# Interface mutations in an Fv directed at a bacterial cyclic nucleotide-binding protein

The site on this bacterial cyclic nucleotide-binding domain-containing protein posed a problem of mixed chemistry. Nonpolar side chains from helix and strand lay among glutamate, arginine and lysine residues, so a binder had to cover a greasy surface while compensating nearby charges for the water they lost.

Target sequence: MSATEEQNKKEIINFLASVPPFTALKQERLASVADIVKIERYPAGHKLFSYGDPGDRIFIVVEGKVRIGRELPGIGEEAFAILGPGSYFGELSLIDEGPRSADAIIHEKCTLLSITHCDFESLLMLNQQLAYELLWEFCRTLAKRLRETDEKFTMLQFASRF

Starting antibody Fv: VH: EVQLVQSGAEVKKPGSSVKVSCKASGGTFRDYYISWVRQAPGQGLEWMGVIDLKNGKTNYAQKFQGRVTITADESTSTAYMELSSLRSEDTAVYYCARSGGSEGSAARLAYWGQGTLVTVSS VL: NFMLTQPHSVSESPGKTVTISCTRSSGDINGYYVQWYQQRPGSAPTTVIYDDNKRPSGVPDRFSGSIDSSSNSASLTISGLKTEDEADYYCQSGDWLLRYVVFGGGTKLTVL

Structure prediction before any mutation:
């Protein structure tokens, strides 16, 4: 590993240590996560994936914003969430092994970390504390998005009667 | 109000070290990053390194690795850059610059100090 | 591990428009944010464009920034040139995650 690669890994570890599910991990565990992440960078407007696409990885937002939603014919885009630094997404396909449940569009130029399905499962099997914290975080994220979707649906129903 | 106030000009002999200070005000000190950038006479801007004020961790440009040390003292809201084994080509204006926090990316140098001239002559 | 290349100098008449280029040697420039700094003689640099195309408060709207992915470059455009715009201009890119900064070589703008 070159000096540059070693410094890059230290920077990734530093970021991961600042994100709540990873903040409790010892350096050795953070280094294991850093070994399997990929750095991805995208400009605003880039469509990262579409509803129905096969899902093969989860994403962590380092910088920028990602818009989760769907494009509906005749209506336009309905945004479910705008995710900022420290947020996760793309986890539904790994949880239920189904296709992507939403569009993910880069809202503001992003740096993302990604973890493939295989590497994610291997990581969870090796670290039960991390697995518990990540799965609980997925549940909270899904609950929040469900509440936001319910509120938008209710407002849409209200507006359609007037 | 954000201000970065640097220490005064210095004249140094080759082989010695210089330590430049940068006192930061505005916002919560530990929420930010401080970069150091130098500019030799008639030349462009050259990034030297950065410190994360929350945890003291640094990243240095490879050219300066081994000669530069960036530190900070939260109690005085001051960052420092020390450059050792000085040569005549180290004669430059040295700037500190702040990023992070409400200013967004660590790579965006939103506020700059006034600069510190360091002259290395025999 | 990349360079940002700018022209050494540009010149244009008052009231005209000038464009200063900034070409990235490797990696997609549009995967990173680009800043532009103005530096007058004897002064510290000041930001005129950040995050590719945004202006800080107090910077006139005749300053604009853009990205061209096909040429892997950023541009600073100054319309309605004024003599006070005569300065050195630096593009800068960097990486928030990996915490490094790269400057272009700088461009001297002369307003004739």
């Amino acid at each position: 590993m070159s000096a540059t690669e070693e410094q890059n890994k230290k920077e990734i570890i530093n970021f991961l240590a600042s994100v709540p599910p990873f903040t409790a991990l010892k350096q050795e565990r953070l280094a294991s996560v850093a070994d399997i992440v990929k750095i991805e960078r995208y400009p605003a407007g880039h469509k990262l994936f579409s509803y129905g696409d096969p899902g093969d990885r989860i994403f962590i937002v380092v910088e920028g914003k990602v818009r989760i939603g769907r494009e509906l014919p005749g209506i336009g885009e309905e945004a479910f969430a705008i995710l900022g630094p420290g947020s996760y997404f793309g986890e539904l396909s790994l949880i239920d092994e189904g296709p992507r449940s939403a569009d993910a569009i880069i809202h503001e130029k992003c740096t993302l970390l990604s973890i493939t399905h295989c590497d994610f499962e291997s990581l969870l099997m090796l670290n039960q504390q991390l697995a518990y914290e990540l799965l609980w975080e997925f549940c909270r994220t899904l609950a929040k998005r469900l509440r936001e979707t319910d509120e938008k649906f209710t407002m849409l129903q209200f507006a359609s009667r007037f | 109000e954000v201000q970065l106030v640097q220490s005064g000009a210095e004249v140094k002999k080759p082989g010695s070290s210089v330590k430049v200070s940068c006192k930061a005000s505005g916002g919560t000190f530990r929420d930010y990053y401080i970069s150091w950038v130098r500019q030799a006479p008639g030349q462009g801007l050259e990034w030297m390194g950065v410190i994360d004020l929350k945890n003291g961790k640094t990243n240095y440009a490879q050219k300066f690795q081994g000669r530069v040390t960036i530190t900070a003292d939260e109690s005085t809201s001051t960052a420092y850059m020390e450059l050792s084994s000085l040569r005549s080509e180290d004669t430059a204006v040295y700037y500190c610059a702040r990023s992070g926090g409400s200013e967004g990316s660590a790579a965006r140098l939103a506020y700059w100090g006034q600069g510190t001239l360091v002259t290395v002559s025999s | 591990n990349f360079m940002l290349t700018q022209p050494h100098s540009v010149s244009e008449s008052p009231g005209k428009t000038v464009t200063i280029s900034c070409t990235r040697s490797s990696g997609d420039i549009n995967g990173y944010y680009v800043q532009w700094y103005q530096q007058r003689p004897g002064s510290a640099p000041t930001t005129v464009i950040y995050d590719d195309n945004k202006r800080p408060s107090g910077v006139p709207d005749r300053f604009s920034g853009s990205i061209d992915s096909s040429s892997n470059s950023a541009s600073l455009t100054i319309s309605g040139l004024k003599t006070e715009d005569e300065a050195d201009y630096y593009c800068q890119s960097g990486d928030w995650l990996l915490r490094y900064v790269v400057f272009g070589g700088g461009t001297k703008l002369t307003v004739l």

Every structure and binding effect described here was predicted by computation, not measured. Numbering is sequential along each chain. Binder residues are labelled VH or VL, and the parent sequence means the best design at that point.

## VL D95N/L97R

VL Asp95 formed a salt bridge with target Arg41, and VL Leu97 lay against target Ile12, Phe15, Ile39, Val62 and Thr111. When the binder was altered by D95N/L97R, its predicted grip was greatly loosened. The mutant could not be placed reliably. Losing an ion pair and putting a charge into a nonpolar patch were both plausible causes.

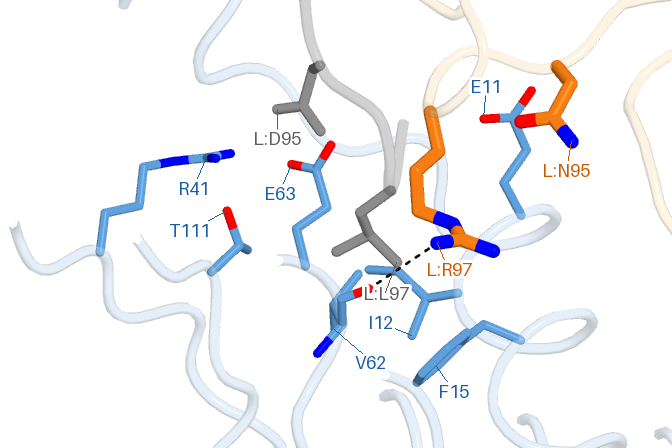
VL D95N/L97R, with old side chains gray, new ones orange and target residues, including Phe15, Arg41 and Val62, blue. Dashes in these pictures mark polar contacts in a single prediction; the discussion ignores those that don't recur across predictions.

## VL D95E

This mutation lengthened VL Asp95, the partner of target Arg41, by one methylene group. Predicted binding was down against the parent sequence. No dependable pose emerged, but because the charge was preserved, the result suggested that the salt bridge also depended on reach and geometry.

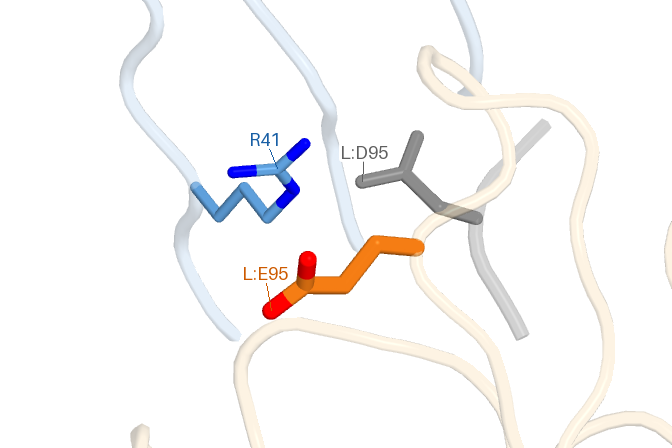
VL D95E laid onto the parent pose, beside target Arg41.

## VL W96N

VL Trp96 rested against target Phe15, Val62 and Glu63. With W96N, the modelled hold on the target loosened sharply. The binding mode was uncertain; a small amide may have been a poor substitute for an aromatic ring beside this partly nonpolar surface.

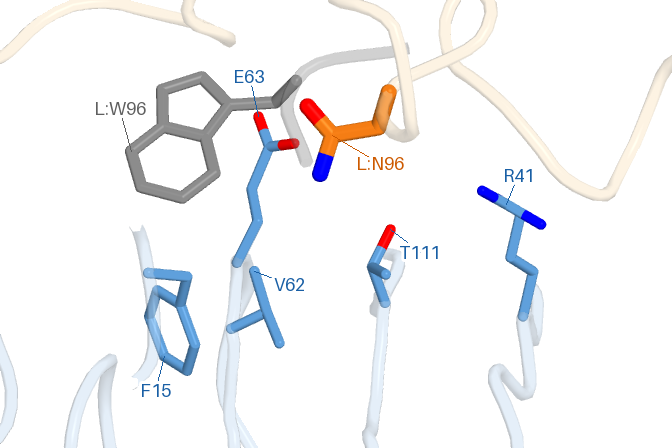
VL W96N with target Phe15, Arg41, Val62, Glu63 and Thr111.

## VH K57N

VH Lys57, in CDR-H2, leaned on Asn14 in a target helix. K57N merited attention because it improved predicted binding, and it was carried forward. VH Asn57 hydrogen-bonded to target Asn14, and neighbouring VH Thr58 gained a backbone hydrogen bond to target Gln7. The shorter, neutral side chain probably let the loop settle against the helix.

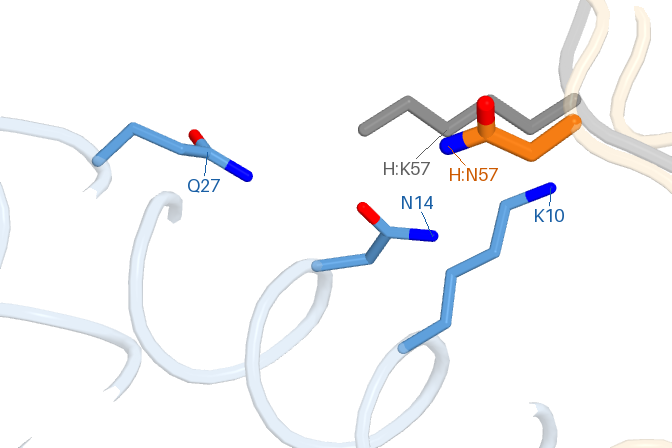
VH K57N with target Lys10, Asn14 and Gln27.

## VL Y32E/L98I

VL Tyr32 lay against target Arg41, hydrogen-bonded to it and made a backbone hydrogen bond to target Lys109, while VL Leu98 touched target Asn8 and Ile39. The Y32E/L98I form was predicted to perform far worse than the parent sequence. It gave no trustworthy pose. Loss of the ring beside the arginine or the altered branching of isoleucine could have been responsible.

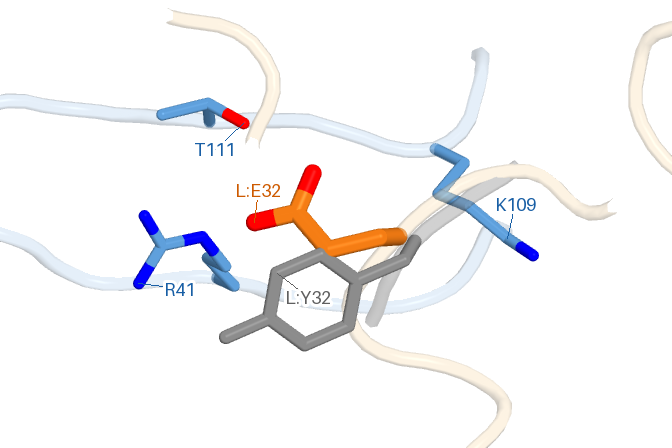
VL Y32E laid onto the parent pose, with target Arg41, Lys109 and Thr111.

## VH N57Q/VL W96L

VH Asn57 hydrogen-bonded to target Asn14, and VL Trp96 contacted target Phe15, Val62 and Glu63. They were changed to glutamine and leucine, respectively, and the computed grip was thereby much weakened. The new contacts could not be established. The longer amide may have overshot its partner, or leucine may have fitted poorly in place of a flat ring.

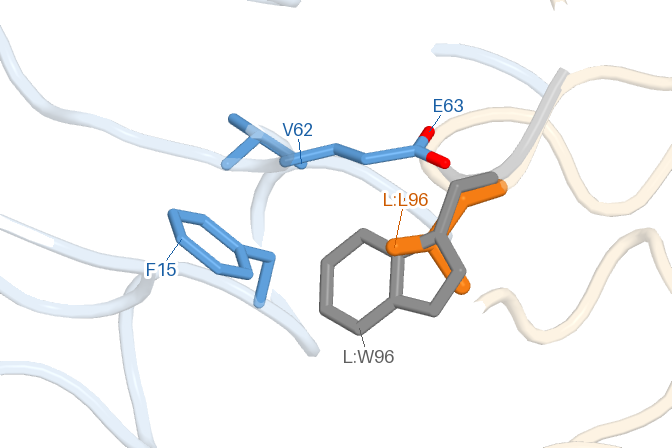
VL W96L with target Phe15, Val62 and Glu63.

## VL Y33T

VL Tyr33, in CDR-L1, lay across target Glu63 and Lys109. For Y33T, predicted binding was far down relative to the parent sequence. No reliable complex was obtained, although threonine was probably too short to cover these long side chains.

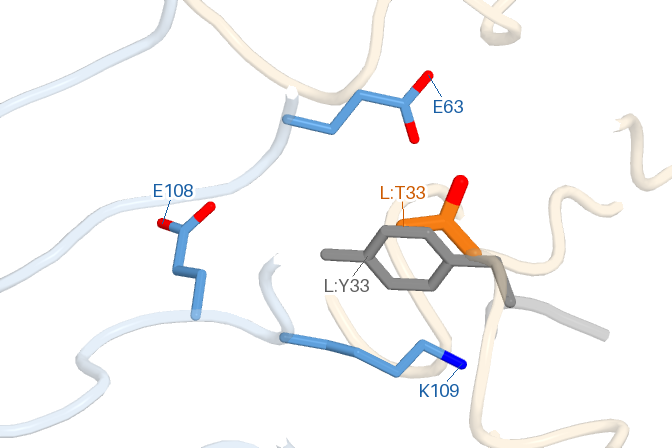
VL Y33T with target Glu63, Glu108 and Lys109.

## VL W96H/R99K

In CDR-L3, VL Trp96 touched target Phe15, Val62 and Glu63, and VL Arg99 lay against target Glu11 in a salt bridge. With W96H/R99K, the predicted hold tightened greatly, and both mutations joined VH K57N in the parent sequence.

VL His96 only grazed target Glu63, VL Lys99 touched target Glu11 without the salt bridge, and VL Leu97 lost contact with target Ile12. These sparser contacts did not explain the gain, and neither mutation could be credited alone.

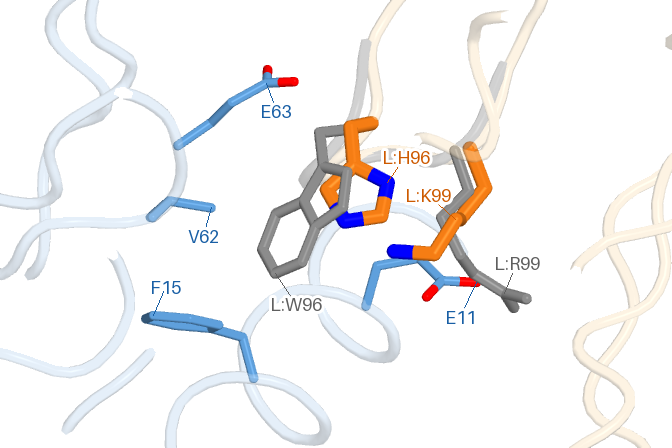
VL W96H/R99K with target Glu11, Phe15, Val62 and Glu63.

## VH N57Q/N59H

In the new parent sequence, VH Asn57 only brushed target Asn14, while VH Asn59 rested on target Gln7. N57Q/N59H was notable because it severely impaired predicted binding. Neither new side chain kept a steady contact, and the backbone hydrogen bond from VH Thr58 to target Gln7 disappeared. The larger residues may have shifted CDR-H2 away from the helix.

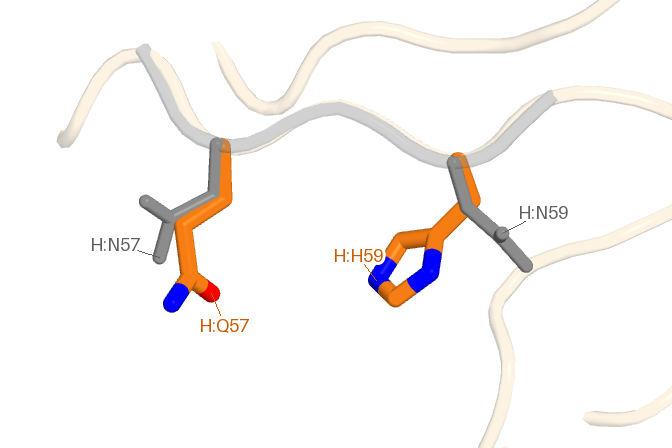
VH N57Q/N59H, with the parent binder laid onto the new pose and no target residue close enough to draw.

## VL Y33P/D95N

VL Tyr33 covered target Glu63 and Lys109 and hydrogen-bonded to the latter's backbone, while VL Asp95 paired with target Arg41. In the prediction, the Y33P/D95N form performed far worse than the parent sequence. Its position on the target was unresolved. Loss of the ring, loss of the charge and a backbone constrained by proline could each have contributed.

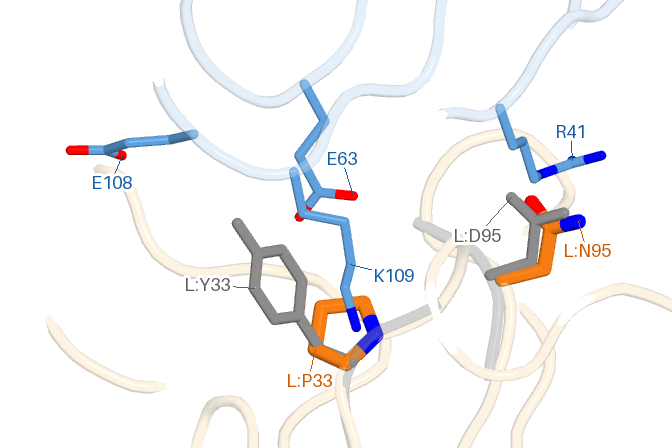
VL Y33P/D95N laid onto the parent pose, with target Arg41, Glu63, Glu108 and Lys109.

## VL K99G

VL Lys99 lay along target Glu11. The binder was altered by K99G, which greatly loosened its predicted grip. No convincing pose remained. Glycine removed both the contacting side chain and a positive charge near the glutamate, and it may also have made CDR-L3 too flexible.

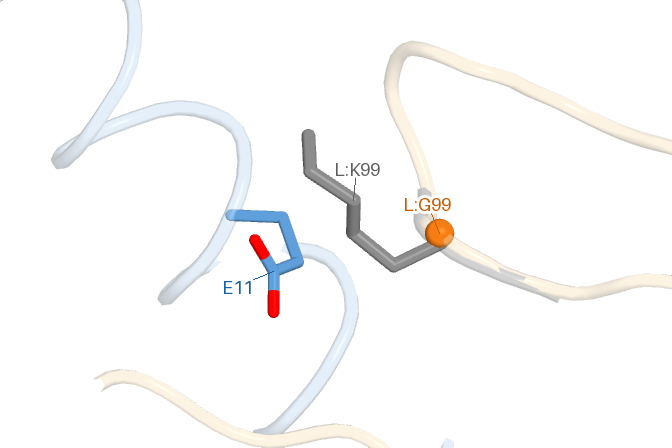
VL K99G with target Glu11.

## VL H96N/K99G

VL His96 made marginal contact with target Glu63, and VL Lys99 touched target Glu11. For H96N/K99G, computed binding fell far below that of the parent sequence, and the complex was poorly defined. Because K99G alone had been very costly, the result said little about H96N.

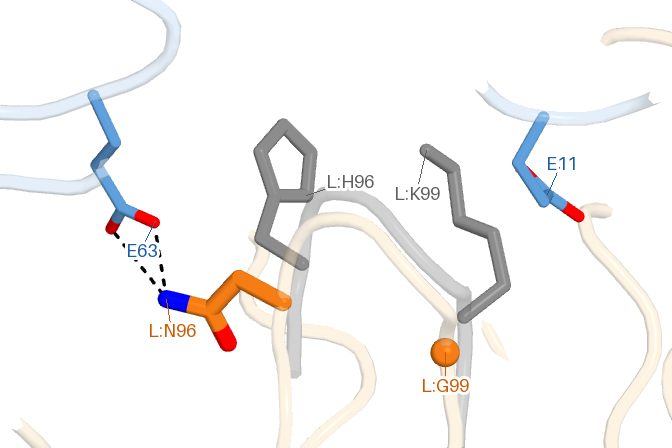
VL H96N/K99G with target Glu11 and Glu63.

## VH N59Y

VH Asn59 sat against target Gln7. With N59Y, the modelled hold slackened sharply. The tyrosine contacted target Glu11 and hydrogen-bonded to it, but VH Thr58 lost its backbone hydrogen bond to target Gln7, and VL Asn30 no longer touched target Pro43. Losses on both chains suggested that the bulky ring had displaced the Fv.

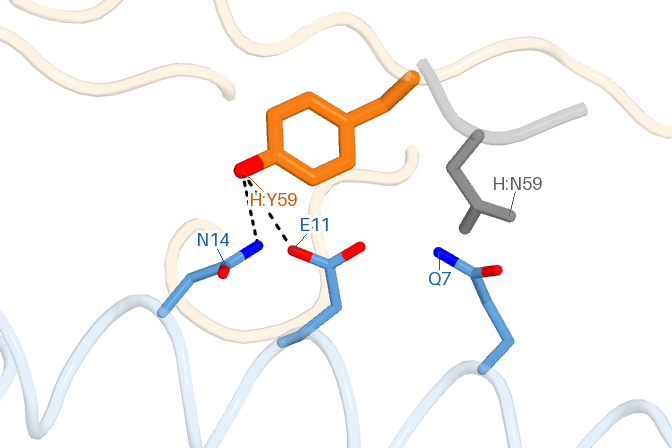
VH N59Y with target Gln7, Glu11 and Asn14.

## VL L97V

VL Leu97 nestled among target Phe15, Ile39, Val62 and Thr111. L97V was of interest because it strongly impaired predicted binding. Valine reached only target Val62. VH Asn59 gained a hydrogen bond to target Gln7, while VL Asn30 lost contact with target Pro43. Nonpolar character alone appeared insufficient without the length to fill the patch.

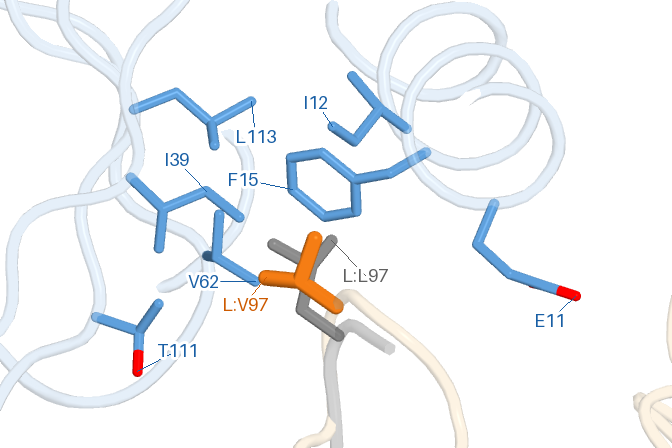
VL L97V among target residues including Phe15, Ile39, Val62 and Thr111.

## VL Y33W/K99H

VL Tyr33 contacted target Glu63 and Lys109, with a hydrogen bond to the lysine's backbone, and VL Lys99 touched target Glu11. The Y33W/K99H form was predicted to perform worse than the parent sequence. VL Trp33 hydrogen-bonded to target Glu63 and still lay against target Lys109, but lacked the backbone bond. VL His99 touched target Glu11 and hydrogen-bonded to it. The new bonds may not have repaid the lost backbone bond or the reduced positive charge.

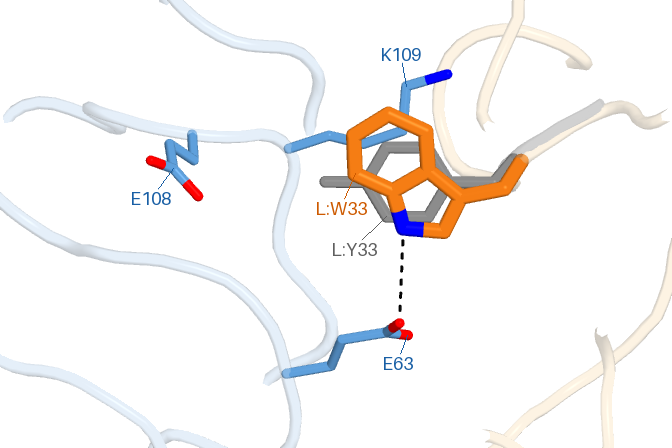
VL Y33W with target Glu63, Glu108 and Lys109.

## VH K57N/VL W96H/R99K

The best design of the series combined these mutations. Its predicted binding was far better than that of the starting Fv, and its interface was modelled with confidence.

Final sequence: VH: EVQLVQSGAEVKKPGSSVKVSCKASGGTFRDYYISWVRQAPGQGLEWMGVIDLKNGNTNYAQKFQGRVTITADESTSTAYMELSSLRSEDTAVYYCARSGGSEGSAARLAYWGQGTLVTVSS VL: NFMLTQPHSVSESPGKTVTISCTRSSGDINGYYVQWYQQRPGSAPTTVIYDDNKRPSGVPDRFSGSIDSSSNSASLTISGLKTEDEADYYCQSGDHLLKYVVFGGGTKLTVL

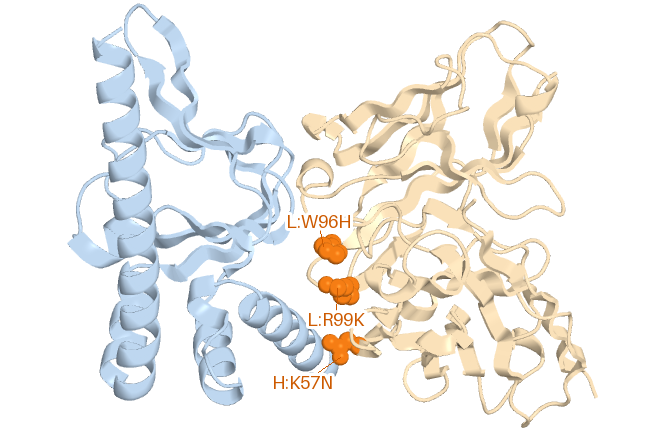
The final complex, with the target pale blue, the binder pale orange and side chains that differ from the start as orange spheres.

VL carried most of the interface. The predictions favored leucine at VL 97, long enough to fill the patch around target Phe15, Ile39 and Val62, and aspartate over glutamate at VL 95, opposite target Arg41. They also favored tyrosine at VL 33, across target Glu63 and Lys109. VL Asn30, Tyr32 and Asp52 added polar bonds to that lysine, and VL Leu98 covered target Asn8 and Ile39, although none of these was varied alone. Histidine at VL 96 and lysine at VL 99 were favored as a pair.

In VH, the predictions favored compact asparagines at positions 57 and 59, flanking the backbone bond from VH Thr58 to target Gln7. They argued against bulk in that loop, a shorter or charged residue at VL 97, loss of the ring at VL 33 or VL 96, and glycine at VL 99. On this target, they favored side chains of fitting size and shape over added hydrogen bonds that came at the expense of existing contacts.